Swapping side chains in a minibinder for a Sulfitobacter protein

The target is a DUF3775 domain-containing protein from Sulfitobacter, or possibly one domain of it: MLDISNRKVRQIIEYGHEIERAENELRGFMETLNEEECYSLIAIMWIGRESFAPEEVQEALATARSEAMTPTADYLIGTPHFPDHLEAGLELLGMAEEEAD

The starting minibinder is: SEEEERRYYEELKEFGEIQDILDEIMKILRRMLKEVREEGGPDAEKAIEILEEMIKIVRDAQFAVDRIMAEIEQKLRQM

Modelled complex:
């Protein structure tokens, strides 16, 4: 089960599309995330990049926990096309629709 | 220095190109895997095994490039 809300992931995607201007905002926002939210974020990105299949989400989470030696923001921002990967990950995991209420 | 900073940006560009290629390879492999699973046939089990092995190899390469690029980004922030 993922521990990060669709709304937070979408905020990160929005910053990512404007990264040249919004990097500091993105880094500040990511500092508000707890460890499990960070691992969930990375897993979503990996699934969107197809490094893991959506049914492998628990393996992706376990890998994120074991490989998290760099600050999450540095890793995410250093990954090419990370906003697109996050968007695709949300879609593949059935998280693309914000809770419509 | 400015020269070191410029070299790091050049490396990021080159590794980013490698990552784009790895991403495309992964998409092809997963599309092939989906097709083999849907079509089936006498050789499907072997093809699935090979494709899953190739996916793991490409995933490991993606992670290696991820680490290199993240390290370069971290160094650039500290300069």
């Amino acid at each position: 089960m993922l521990d990060i809300s669709n709304r937070k992931v979408r905020q990160i995607i929005e910053y990512g599309h404007e990264i040249e201007r919004a990097e500091n905002e993105l880094r500040g926002f990511m500092e508000t995330l707890n460890e499990e939210e960070c691992y969930s974020l990375i897993a979503i990105m990996w699934i969107g990049r197809e490094s893991f299949a959506p049914e492998e989400v628990q393996e992706a989470l376990a890998t994120a926990r074991s490989e998290a030696m760099t600050p999450t923001a540095d890793y995410l921002i250093g990954t090419p096309h990370f906003p697109d990967h996050l968007e695709a990950g949300l879609e593949l995991l059935g998280m693309a629709e914000e809770e419509a209420d | 220095s400015e020269e070191e900073e410029r070299r790091y940006y050049e490396e990021l560009k080159e590794f980013g190109e490698i990552q784009d290629i790895l991403d495309e390879i992964m998409k092809i492999l997963r599309r092939m895997l989906k097709e083999v699973r849907e079509e089936g046939g006498p050789d499907a089990e072997k093809a699935i095994e090979i494709l899953e092995e190739m996916i793991k190899i490409v995933r490991d390469a993606q992670f290696a490039v991820d680490r290199i690029m993240a390290e370069i980004e971290q160094k650039l922030r500290q300069m």

All structures and effects on binding here are computed, and none has been measured.

The first mutant changes binder Asp20 to Gln and Gln62 to Met. Asp20, on the binder's first helix, hydrogen-bonds to target His81, while Gln62, on the second, hydrogen-bonds to target Ser51. Predicted affinity falls sharply from that of the starting design, our baseline, and the binder cannot be placed reliably. Methionine is a poor substitute for a polar amide and glutamine lacks aspartate's charge, so either swap could be responsible.

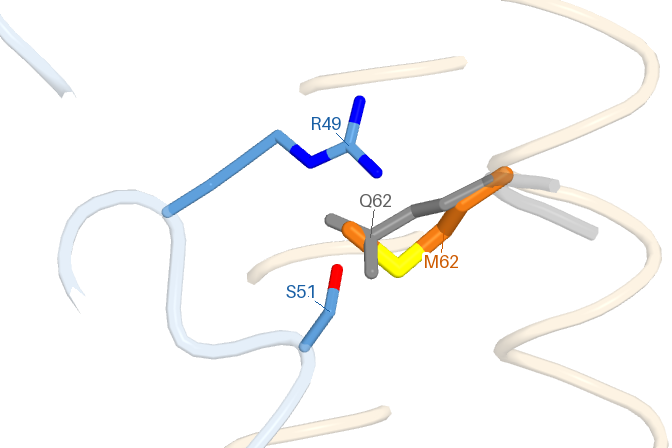
Binder Gln62 to Met beside target Arg49 and Ser51, with the old side chain gray, the new one orange and target residues blue. The close-ups each come from a single predicted structure, whose polar contacts are dashed; some don't hold up in repeat predictions, and the text doesn't count them.

Next comes Arg30 to Val, on the first helix. The arginine hydrogen-bonds to the backbone of Glu50 and Ser51 in a target loop and rests against Glu50, Phe52 and Ala53. This mutant is far inferior by the score, and its binding position is uncertain. A short, nonpolar valine presumably cannot reach the loop or supply those bonds.

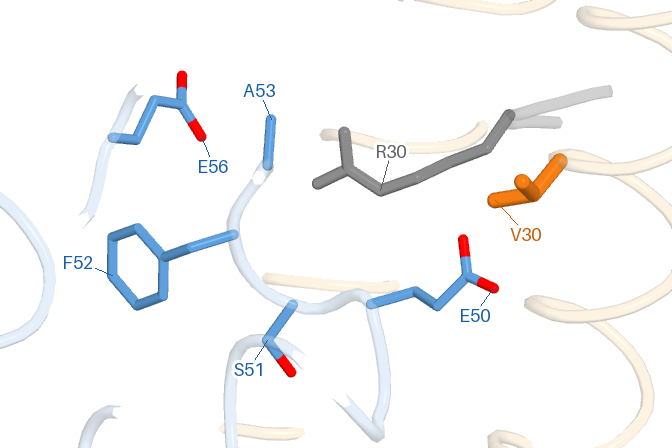
Binder Arg30 to Val, with target Glu50, Ser51, Phe52, Ala53 and Glu56.

Nearby, binder Lys27, which only grazes target Glu50, goes to Ser. Predicted affinity holds about level, and the baseline stays. Serine grazes the same residue, suggesting that lysine's charge contributes little here.

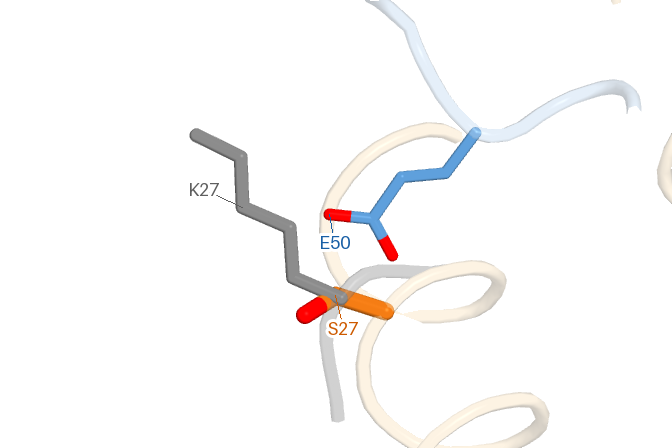
Binder Lys27 to Ser near target Glu50.

The following mutant pairs Gln19 to Val with Asp66 to Leu. Gln19, on the first helix, leans on target Pro80. Asp66, on the second, forms a salt bridge with target Arg49 and both touches and hydrogen-bonds to Tyr75. Predicted affinity falls. Val19 still meets Pro80, and Leu66 lies against Tyr75 and Thr79, while binder Asp23 takes up a salt bridge with Arg49. Losing Asp66's polar bonds is a plausible cost, though the swaps are not separated.

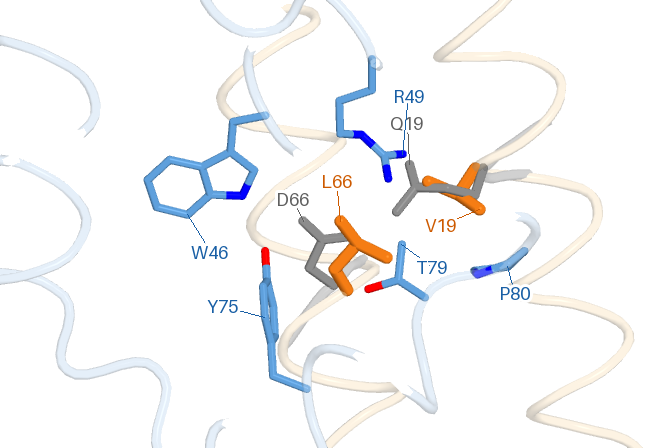
Binder Asp66 to Leu and Gln19 to Val, with target Trp46, Arg49, Tyr75, Thr79 and Pro80.

Binder Met69, on the second helix, also rests on target Pro80, and the swap is Met69 to Arg. Predicted affinity rises steeply, and this becomes the baseline. Arginine keeps the proline contact and adds a hydrogen bond to the backbone of target Gly78. Its long stem probably does methionine's job while its tip satisfies an exposed carbonyl.

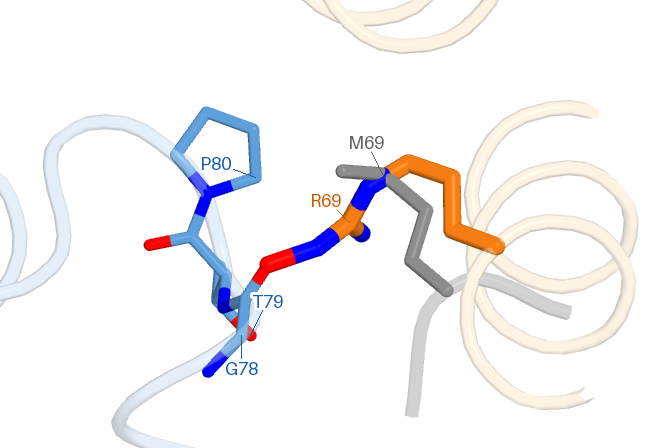
Binder Met69 to Arg, with target Gly78, Thr79 and Pro80.

Farther along that helix, Gln74 to Tyr comes with Arg77 to His. Gln74 has no lasting target contact. Arg77, which formed salt bridges with target Glu23 and Asp74 in the starting design, now only brushes Asp74. By the score, the pair is much inferior, and it is dropped. Tyr74 skims target Asp74 and His77 settles against target Arg27, but these contacts do not explain the loss.

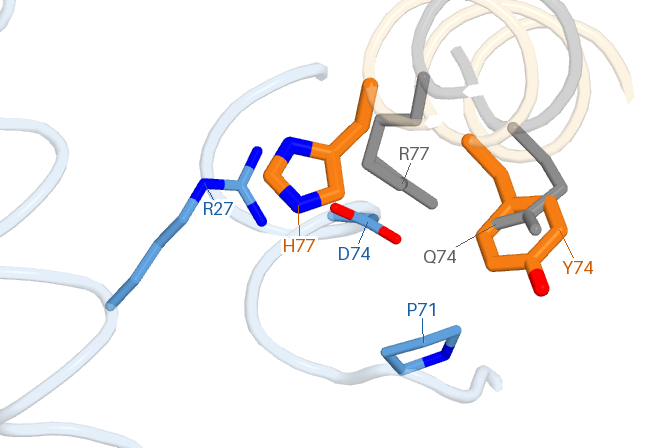
Binder Arg77 to His and Gln74 to Tyr near target Arg27, Pro71 and Asp74, with the old binder overlaid on the new pose.

Arg30 to Lys keeps a positive charge at a position that, in this baseline, makes a salt bridge with target Glu56 as well as gripping the Glu50 loop. Predicted affinity falls a long way, and no dependable pose emerges. Charge alone seems insufficient: arginine's broad, flat tip can bond to neighboring backbone oxygens in a way lysine's compact amine may not.

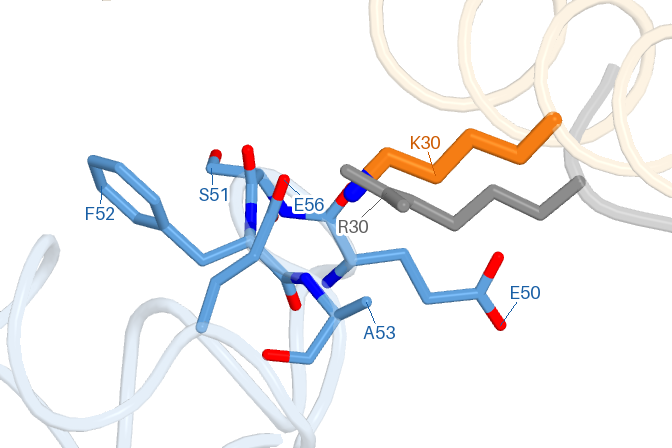
Binder Arg30 to Lys, with target Glu50, Ser51, Phe52, Ala53 and Glu56.

Now Arg77 to His is made alone, replacing the light touch on target Asp74. The mutant is far inferior by the score, with histidine just reaching target Arg27. This swap could therefore account for the earlier loss alongside Tyr74. Removing a positive charge near acidic target residues may matter, although such faint contacts leave the reason open.

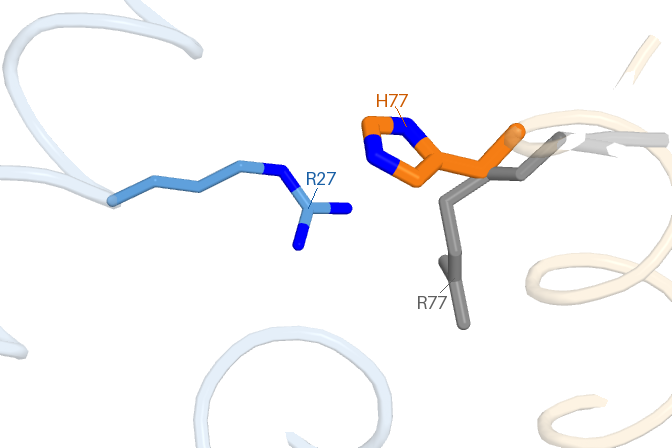
Binder Arg77 to His near target Arg27, with the old binder overlaid on the new pose.

Gln19 to Met alters a binder residue that currently just skims target Arg49. There is a large fall in predicted affinity. Methionine skims Arg49 too, so the contacts offer no explanation.

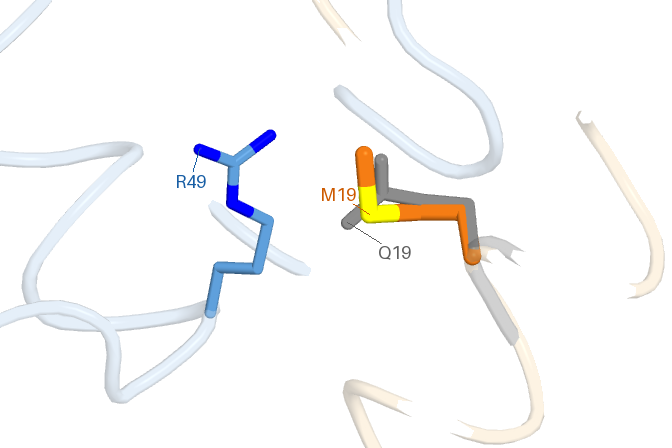
Binder Gln19 to Met near target Arg49.

Asp23 to Glu and Arg59 to Lys each preserve charge. On the first helix, Asp23 lies against target Arg49. On the second, Arg59 hydrogen-bonds to the target's Ser51 backbone, touches Ser51 and Phe52, and pairs with Glu56. Predicted affinity is essentially unchanged, so neither swap is kept. Binder Glu23 makes only glancing contacts, including His85. Lys59 retains Phe52 but loses the backbone bond and switches its salt bridge to target Glu59. Binder Gln62 gains a bond to the Arg49 backbone, so gains and losses may cancel.

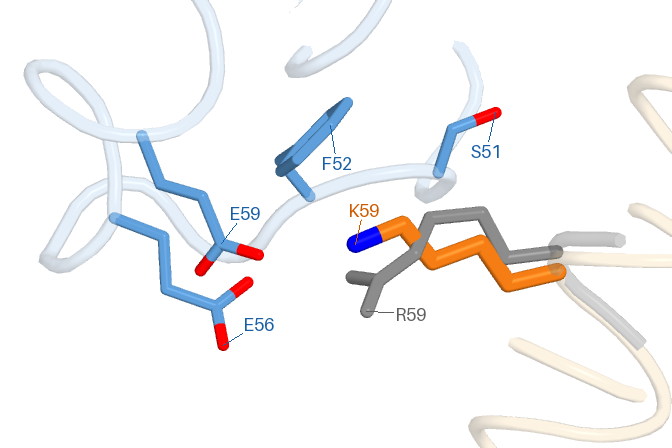
Binder Arg59 to Lys, with target Ser51, Phe52, Glu56 and Glu59.

Arg30 to Lys returns with Phe63 to Tyr. Arg30 holds the Glu50 loop, and Phe63, on the second helix, nestles against target Trp46, Phe52 and Thr63. Predicted affinity falls heavily, and the model of the complex is unreliable. A hydroxyl might be awkward among those aromatic rings, but Lys30 alone already causes a large loss, so tyrosine cannot be judged.

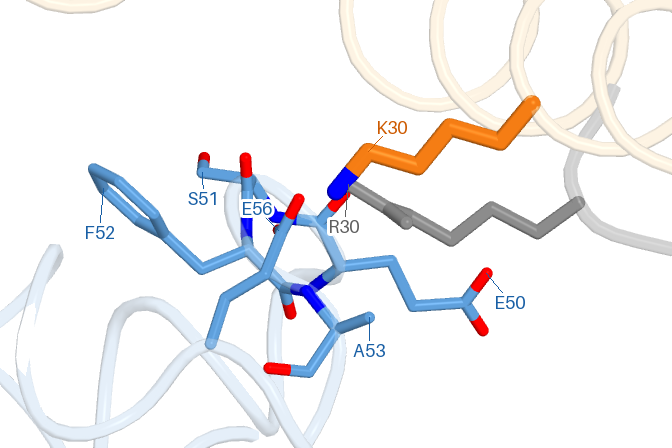
Binder Arg30 to Lys, one of this mutant's swaps, with target Glu50, Ser51, Phe52, Ala53 and Glu56.

Another mutant joins Arg30 to Trp, at the same loop, with Arg77 to His, beside target Asp74. It is far inferior to the baseline by the score. Trp30 bonds to the Glu50 backbone and touches Glu50 and Ala53, but misses Ser51, Phe52 and Glu56. His77 lies against target Arg27. The reduced grip on the loop may hurt, though His77 is costly by itself.

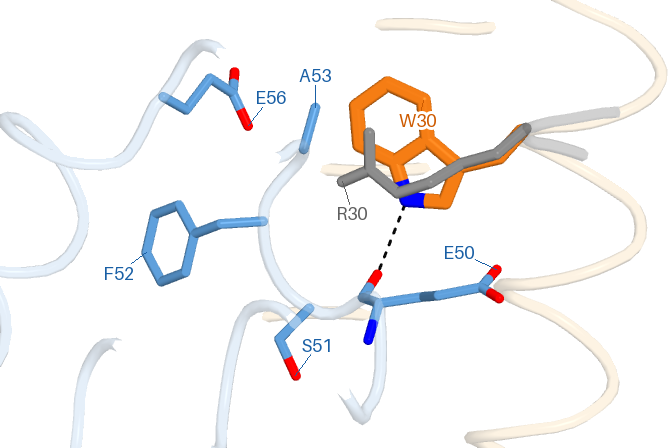
Binder Arg30 to Trp, with target Glu50, Ser51, Phe52, Ala53 and Glu56.

Phe15 to Leu, at a first-helix position with no persistent target contact, is then combined with Arg77 to His, again replacing the brush with target Asp74. Predicted affinity falls substantially. Neither new residue keeps hold of the target, and the result resembles that of His77 alone, revealing little about leucine.

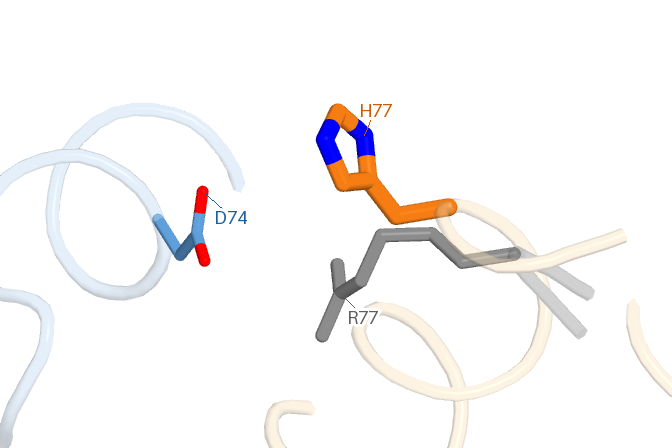
Binder Arg77 to His near target Asp74.

Glu73 to Val accompanies Arg77 to His next. The old residues, a turn apart on the second helix, lightly touch target Gly78 and Asp74, respectively. Predicted affinity rises, and both swaps enter the baseline. Val73 sits against target Asp74 and Ile77, and His77 against Arg27. Since His77 alone scores poorly, valine makes the difference, probably by replacing a negative charge near an acidic patch with a compact hydrophobic contact. Whether valine needs the histidine is untested.

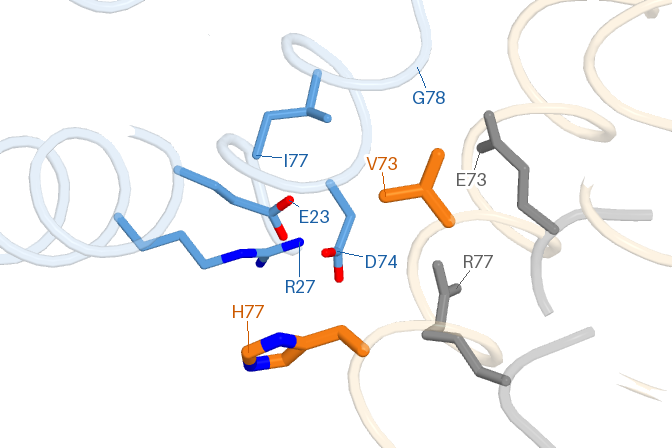
Binder Glu73 to Val and Arg77 to His, with target Glu23, Arg27, Asp74, Ile77 and Gly78.

On the first helix, Met26 to Gln, Lys27 to Glu and Arg30 to Trp arrive together. Met26 rests on target Glu50, Lys27 grazes it, and Arg30 binds its loop. The score marks this mutant as greatly inferior. Gln26 has only a faint hold on the loop, Glu27 brings a negative charge up against Glu50, and Trp30 again misses Ser51 and Phe52. Any of these could contribute.

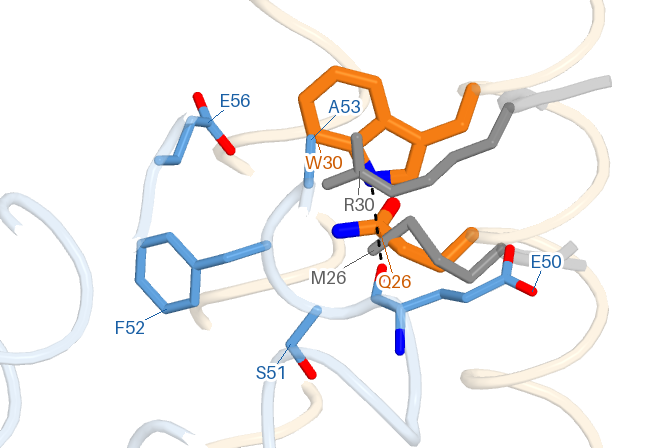
Binder Arg30 to Trp and Met26 to Gln, with target Glu50, Ser51, Phe52, Ala53 and Glu56.

Another mutant combines Asp23 to Glu, Arg67 to Asn and Gln74 to Tyr. Asp23 touches target Arg49. On the second helix, Arg67 pairs with target Glu67 and meets target Met69, while Gln74 rests on target Asp74. The mutant is superior by the score and becomes the baseline. Binder Glu23 keeps Arg49 and adds a hydrogen bond to His85, and Tyr74 spreads over target Pro71 and Asp74. Asn67 gives up the salt bridge and only brushes target Tyr75. The longer acid and broader ring may outweigh that loss, but no swap can be credited separately.

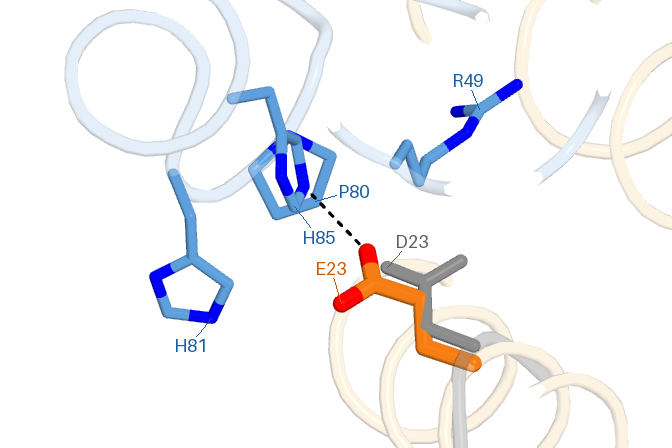
Binder Asp23 to Glu, with target Arg49, Pro80, His81 and His85.

This is the best design overall, with a confidently modeled interface and predicted affinity far above the start. It carries Glu23, Asn67, Arg69, Val73, Tyr74 and His77: SEEEERRYYEELKEFGEIQDILEEIMKILRRMLKEVREEGGPDAEKAIEILEEMIKIVRDAQFAVDNIRAEIVYKLHQM

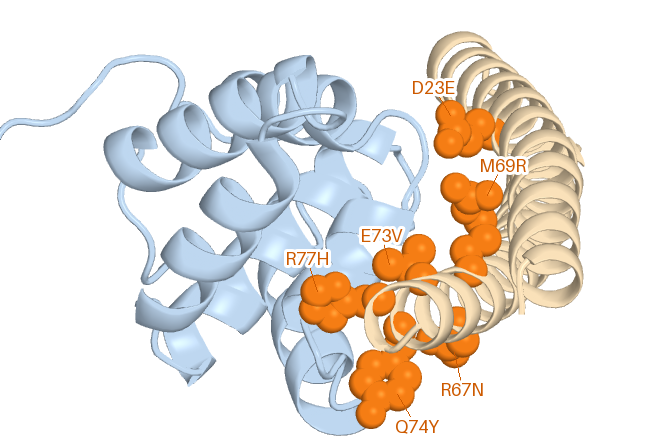
The final complex, with the target pale blue, the binder pale orange and side chains that differ from the start as orange spheres.

Against this target, the predictions favor arginines that hydrogen-bond to exposed backbone: binder Arg30 at target Glu50 and Ser51, and Arg69 at Gly78. They also favor a small hydrophobic residue at binder position 73, against target Ile77, at least alongside His77.

The best design retains acidic Asp20 for target His81, polar Gln62 for Ser51, acidic Asp66 for Arg49 and Tyr75, positive Arg59 for Glu56, and aromatic Phe63 for Trp46 and Phe52. None is tested alone, so their importance is less certain, as is that of the binder's added Glu23 and Tyr74.

The predictions argue against replacing binder Arg30, even with lysine, against Met19, and against His77 without Val73. More tentatively, they discourage nonpolar residues at binder positions 62 and 66, and a negative charge facing target Glu50.